# Tuning a minibinder against DNA gyrase

The target is DNA gyrase from Coriobacteriia, possibly a single domain of it: MDSEGGGKVYLTFHKSFVREGVPYVDRDTGEERTFNSVTLPSDTVLDGIAVGGFRFSPLFVDRSRFDEDQRVVPLLADREVRLTRVARDAEGNVVLGDDGEPEVEELRAKPQQIKDALSEARRAWARQHAQERSLRERAGAARDGAGPLGRGVARQASREIPS

The starting binder has 67 residues: NFEEFLTEEEKMEMLLSILVEMYEFSKGKKKFRKRFKEFFREFRNTKDYTELEQKFEQFLEEFFAAQ

In silico complex, binder last:
Amino acid sequence: MDSEGGGKVYLTFHKSFVREGVPYVDRDTGEERTFNSVTLPSDTVLDGIAVGGFRFSPLFVDRSRFDEDQRVVPLLADREVRLTRVARDAEGNVVLGDDGEPEVEELRAKPQQIKDALSEARRAWARQHAQERSLRERAGAARDGAGPLGRGVARQASREIPS
Amino acid sequence: NFEEFLTEEEKMEMLLSILVEMYEFSKGKKKFRKRFKEFFREFRNTKDYTELEQKFEQFLEEFFAAQ
Repeated sequence: MDSEGGGKVYLTFHKSFVREGVPYVDRDTGEERTFNSVTLPSDTVLDGIAVGGFRFSPLFVDRSRFDEDQRVVPLLADREVRLTRVARDAEGNVVLGDDGEPEVEELRAKPQQIKDALSEARRAWARQHAQERSLRERAGAARDGAGPLGRGVARQASREIPS
Repeated sequence: NFEEFLTEEEKMEMLLSILVEMYEFSKGKKKFRKRFKEFFREFRNTKDYTELEQKFEQFLEEFFAAQ
């Protein structure tokens, strides 16, 4: 019985951050099973901690009815989400323990904390993207003499857009 | 679209983190454990996402696609 309508928090991710049906062999039963994986975007900051690359394993992943490239992840509001990430040393290498196993960082957060962090990351990205698009349009106009009045903007943003 | 700007490093982190979770859920299989450790030793400092993705897919095929 679905008696408790206790708050759910819905997270939304572009499909590129979501992988469904990841196979594994269950350590306890030996059976082949699957899990879902959702990775937090690089710009995500949670309580002052950079949490890009952390991931969690939701039970359910739904398709957005409004955008085929979006996934909707329903989470129970009062349950902490376990976030993990491969640990790296100061040189950027994966840290391996004495037994050769990769070391893992772990954080726990409530879904609303994650949702708020994602919202802020989206706003930050949107501001950066708008600035870069404006500079690209001005650079193109200056080179080709096309566009709005051929403004000769000398300053070029040096920020690289990952590809 | 906001997510279309994934860096190669972000993609590598995503694959590596997924592989670690596969291992954590699969831990207990001696053959899988050995191959998993060899994978991480080999790719611990890789900068080549294309190679990593190809090796990851080969890893999946070796252990799961033949089932």

The site consists mostly of target strands and their neighboring loops. The binder's first helix lies across it, setting M14, I18, M22 and F25 against a patch that includes target F17, V22, Y24 and F35. Binder E13 and E21 pair with target R88 and R55. The second helix meets the target loop around E101, and the third reaches target P23 to V25.

The structures here are computed, and every effect on binding is a prediction drawn from them, not a measurement. Each round changes the best binder so far, called the reference.

1. The first round combines F5Y, Y23L and R33K. In the binder's opening loop, F5 rests on target W125, while Y23 hydrogen-bonds to target E101 and binder R33 grazes it. Does this set enhance affinity, reduce it or leave it alone? It reduces predicted affinity. Binder K33 gains a salt bridge to target E101, but L23 cannot keep the hydrogen bond, and Y5 only brushes target S16. The losses may outweigh the new charge pair, though no single change can be blamed.

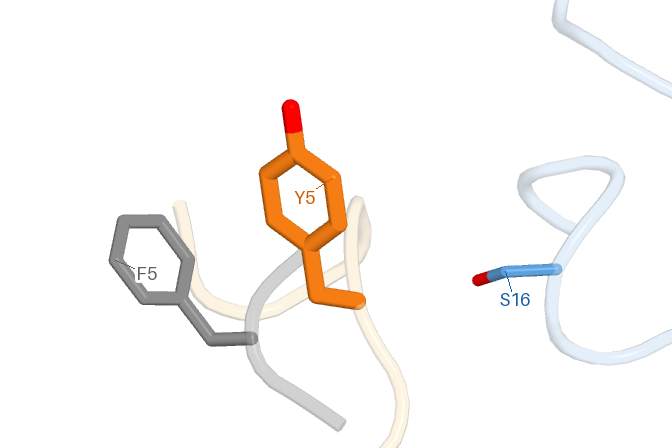
F5Y near target S16, with the old binder laid onto the new pose, the old side chain gray, the new one orange and the target blue. Throughout, dashed lines are the polar contacts of just the one model drawn; some don't hold up in repeat predictions, and the text doesn't count them.

2. F64Y adds a hydroxyl to a third-helix ring that lies against target P23, Y24 and V25. Is the variant a stronger binder than the reference, or a weaker one? Neither; it is predicted to bind about equally. Y64 keeps only target P23, but binder F63 picks up target P23 and Y24, perhaps compensating. The reference stays.

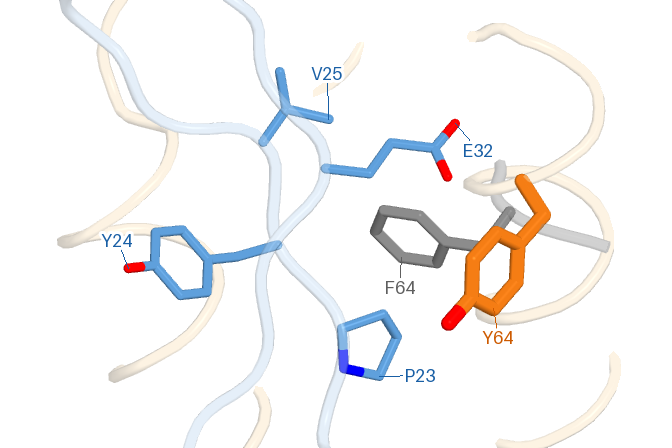
F64Y with target P23, Y24, V25 and E32.

3. K27R changes a first-helix lysine that just reaches target R27. Is this an improvement or a regression? Neither; modeled binding is on par, and the lysine stays. The new arginine sits near target R27, still placing positive charge beside positive charge.

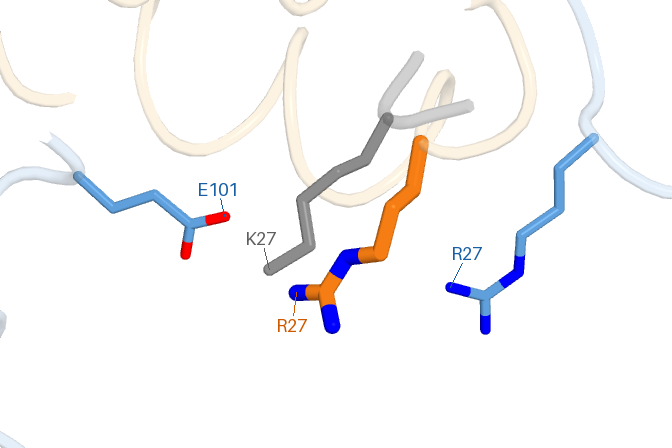
K27R with target R27 and E101.

4. N1I, E3I and F36E come together. Binder N1 skims target H14, Q70 and W125; E3 contacts target F17 and hydrogen-bonds to the H14 backbone; and second-helix F36 leans on target P102. Is the combination affinity-enhancing, reducing or neutral? Sharply reducing, in the prediction. No reliable pose emerges, so there are no contacts to interpret. Losing a polar bond and charging a hydrophobic contact are both plausible costs.

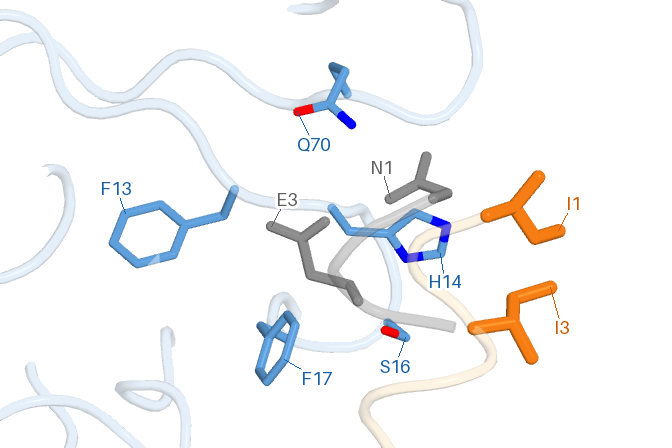
N1I and E3I with target F13, H14, S16, F17 and Q70.

5. S17N lengthens a small side chain in the middle of the first helix, where serine touches target R55. Does that make a stronger binder or a weaker one? A stronger one, as modeled, and it becomes the reference. N17 keeps that contact and hydrogen-bonds to the backbone of target G53 and V86. Its amide probably reaches backbone groups that serine is too short to bridge.

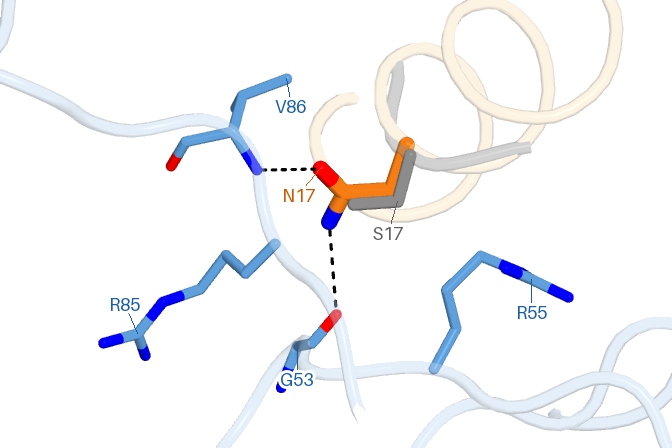
S17N with target G53, R55, R85 and V86.

6. E3N shortens and neutralizes the loop glutamate that contacts target H14 and F17. Does binding improve or regress? Neither, by the computation, so E3 stays. N3 loses the bond to the target H14 backbone, but binder E4 now hydrogen-bonds to that histidine, which may cover the loss.

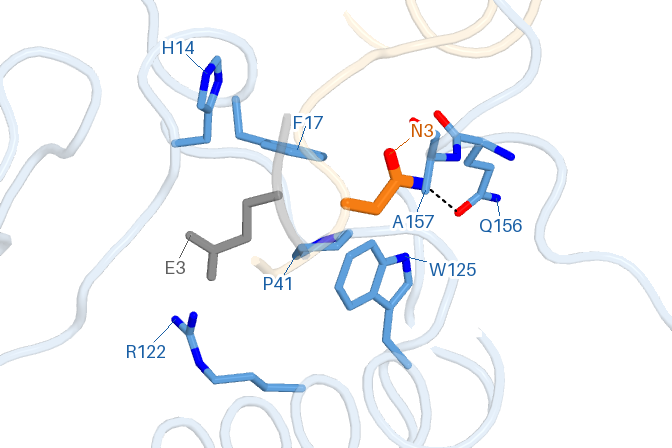
E3N with target residues including H14, F17 and W125.

7. Next come L15I, K37R and R44V. Binder L15 grazes target R19. On the second helix, K37 bonds to the target D99 backbone and pairs with E101, while R44 touches target L96. Does affinity rise, fall or hold? It is predicted to hold, and the changes are not kept. I15 and V44 make no lasting contact, and binder R37 only brushes target D99. The contacts do not explain why these losses cost so little.

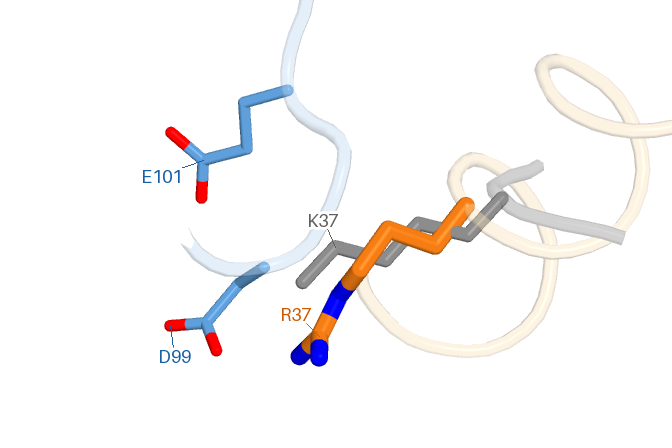
K37R with target D99 and E101.

8. F64W enlarges the ring that now meets target P23, Y24, V25 and E32. Which describes the variant better, stronger or weaker? Stronger in predicted binding, and it becomes the reference. W64 lies against target P23 and T34, while binder F63 gains target P23 and Q67 gains target E32. Since tyrosine made little difference, the benefit may come from tryptophan's broader surface.

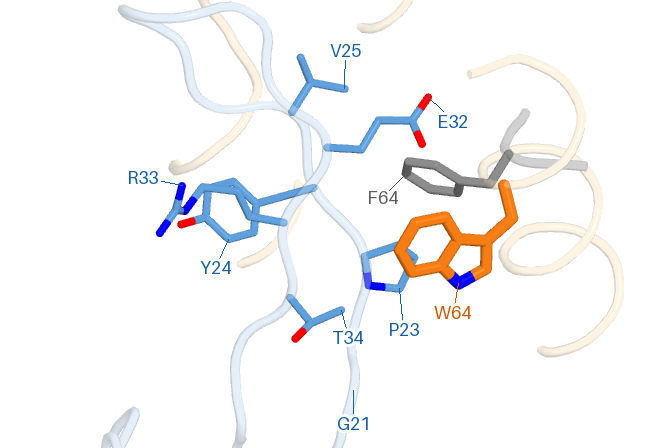
F64W with target residues including P23, E32 and T34.

9. I18T puts a smaller, polar residue in the first helix, where isoleucine nestles against target R19, V22 and S37. Is it an improvement or a regression? A large regression in predicted binding. T18 gains a hydrogen bond to target S37 but loses R19, and binder W64 slips off target T34. The new bond apparently cannot repay the lost nonpolar packing.

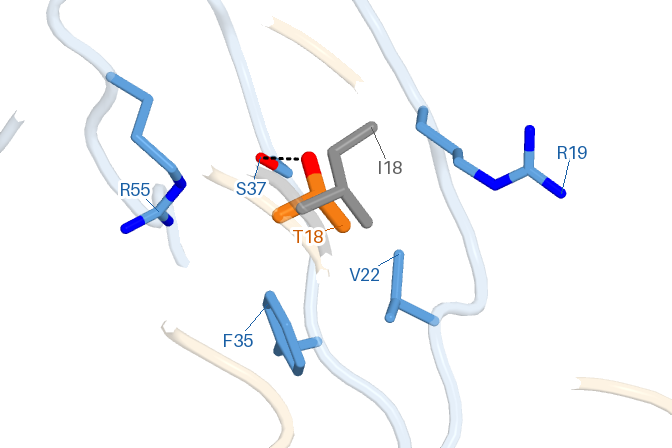
I18T with target R19, V22, F35, S37 and R55.

10. This round joins F25L, S26T and F32K. Late in the first helix, F25 contacts target Y24 and F35, and S26 hydrogen-bonds to the target V25 backbone. Second-helix F32 has no regular partner. Is the set affinity-enhancing, reducing or neutral? Enhancing, as computed, and all three changes enter the reference. L25 and T26 preserve the old contacts, and K32 lightly touches target V25. Such similar contacts neither explain the gain nor show which change supplies it.

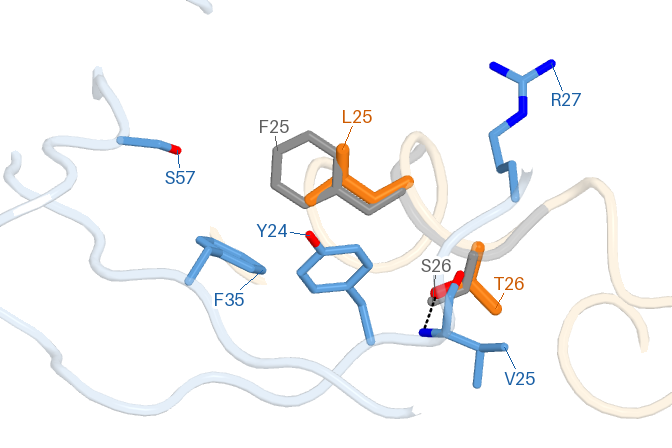
F25L and S26T with target Y24, V25, R27, F35 and S57.

11. E4A, N17Y and E57L are tried together. Binder E4 has no consistent contact, N17 bridges the backbone of target G53 and V86, and third-helix E57 forms a salt bridge with target R19. Is the result a stronger binder or a weaker one? It is predicted to be far weaker, with no trustworthy pose. Tyrosine may be too bulky for the asparagine's niche, and leucine cannot form the salt bridge, but these effects cannot be separated.

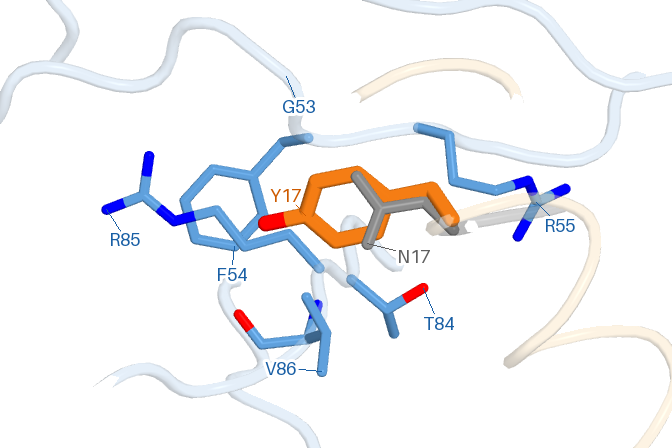
N17Y, laid onto the earlier design's pose, with target residues including G53, R55 and V86.

12. I18T returns on the updated reference, where I18 still meets target R19, V22 and S37. Does binding improve or regress here? It regresses in the model. T18 hydrogen-bonds to target S37 and touches V22 and F35, but again loses R19. Two setbacks in different backgrounds suggest that isoleucine's nonpolar bulk matters.

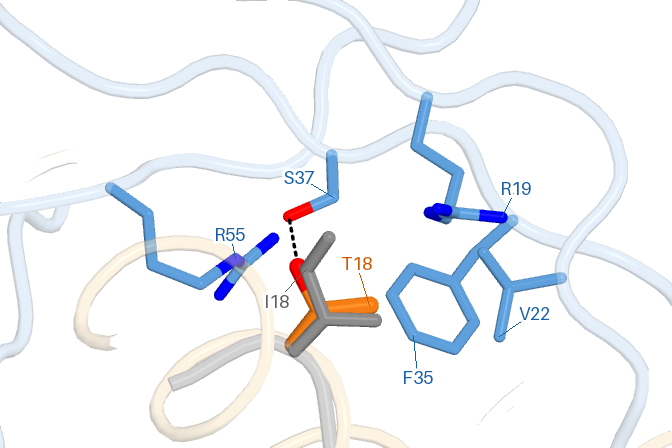
I18T among target R19, V22, F35, S37 and R55.

13. I18W, L25M and F63A alter three hydrophobic contacts. Binder I18 sits against target R19, V22 and S37, L25 against target Y24 and F35, and F63 along target P23 to V25. Is affinity enhanced, reduced or unchanged? Predicted affinity is greatly reduced. M25 keeps its partners, but W18 retains only target R19, and A63 loses contact. The pose shifts, breaking the bond from binder N17 to target V86 and the salt bridge from E21 to target R82. Crowding at position 18 and a gap at 63 could both contribute.

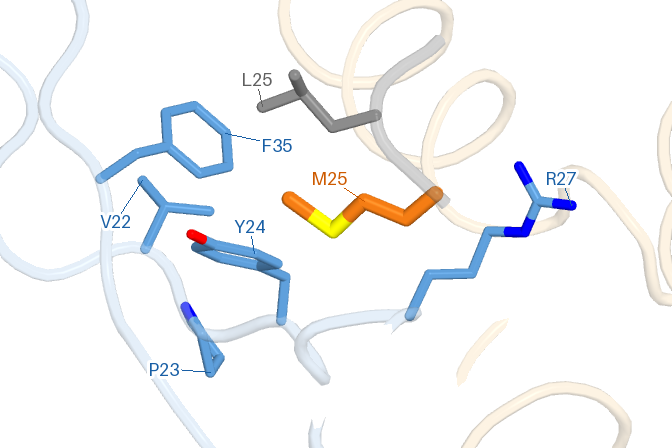
L25M with target V22, P23, Y24, R27 and F35.

14. F2L changes an opening-loop residue that now only skims target H14. Does the variant bind more strongly or more weakly? Neither; expected binding is about the same, and F2 stays. L2 makes the same glancing contact, so probably little depends on this ring.

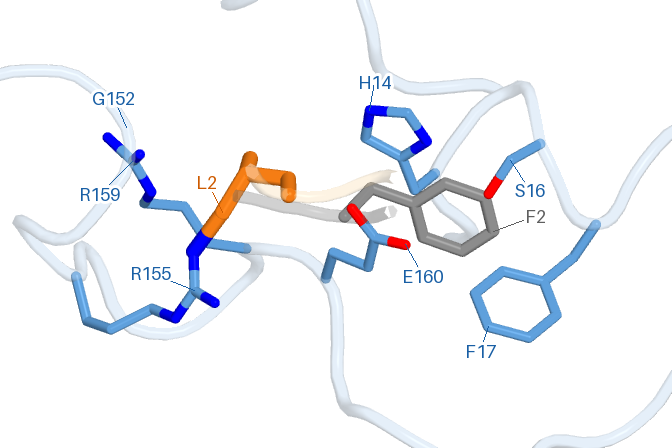
F2L with target residues including H14, S16 and F17.

15. T26I replaces the threonine that hydrogen-bonds to the target V25 backbone. Is that an improvement or a regression? A regression in computed binding. I26 settles against target Y24 without the bond, and binder K29 loses touch with target V25. The hydroxyl shared by serine and threonine seems to be what suits this spot.

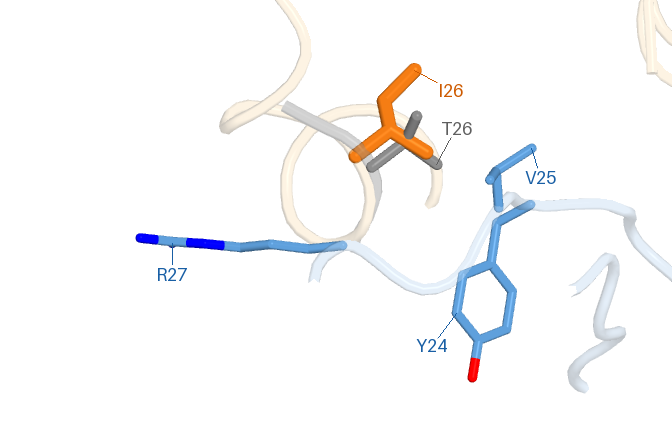
T26I with target Y24, V25 and R27.

16. F43E puts a charge on the second helix, replacing a phenylalanine with no sustained target contact. Is it affinity-enhancing, reducing or neutral? Strongly reducing, according to the prediction. E43 does not engage the target either, and binder L16 loses target V86. The contacts hardly explain so large a drop; F43 may support the binder's own hydrophobic core.

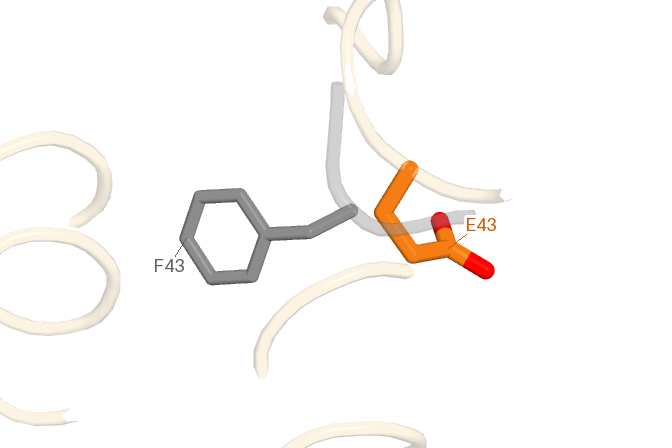
F43E, with the old binder laid onto the new pose and no target residue close enough to draw.

The best design is the reference from round 10, which carries S17N, F25L, S26T, F32K and F64W and is predicted to bind far better than the start: NFEEFLTEEEKMEMLLNILVEMYELTKGKKKKRKRFKEFFREFRNTKDYTELEQKFEQFLEEFWAAQ

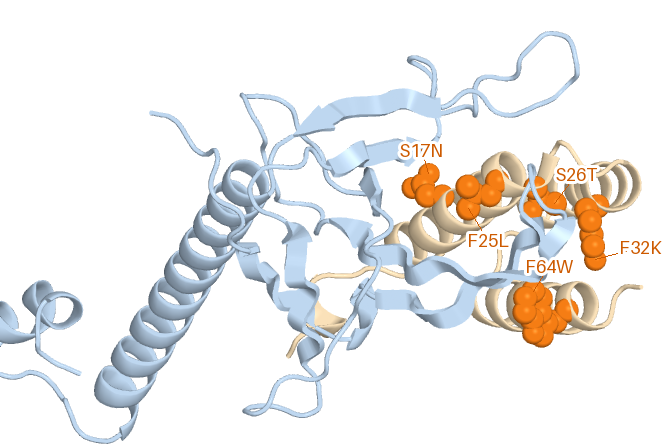
The final complex, with the target pale blue, the binder pale orange and side chains that differ from the start as orange spheres.

For this target, the predictions favor a first helix that combines hydrophobic packing with well-placed polar groups. Binder M14, I18, M22 and L25 cover the patch around target F17, V22, Y24 and F35, with isoleucine preferred over threonine at 18. An amide at binder position 17 and a small hydroxyl side chain at 26 bond to the target's backbone. On the third helix, F63 and W64 lay broad rings around target P23.

Around that center, binder E13, E21 and E57 pair with target arginines, and K37 with target E101, though none of these pairs is tested alone. The opening loop tolerates F2L and E3N. The predictions argue against making position 18 polar, removing the hydroxyl at 26 or putting an acid at 43. Less certainly, since those changes came in groups, they also disfavor large aromatics at 17 and 18 and removing the ring at 63.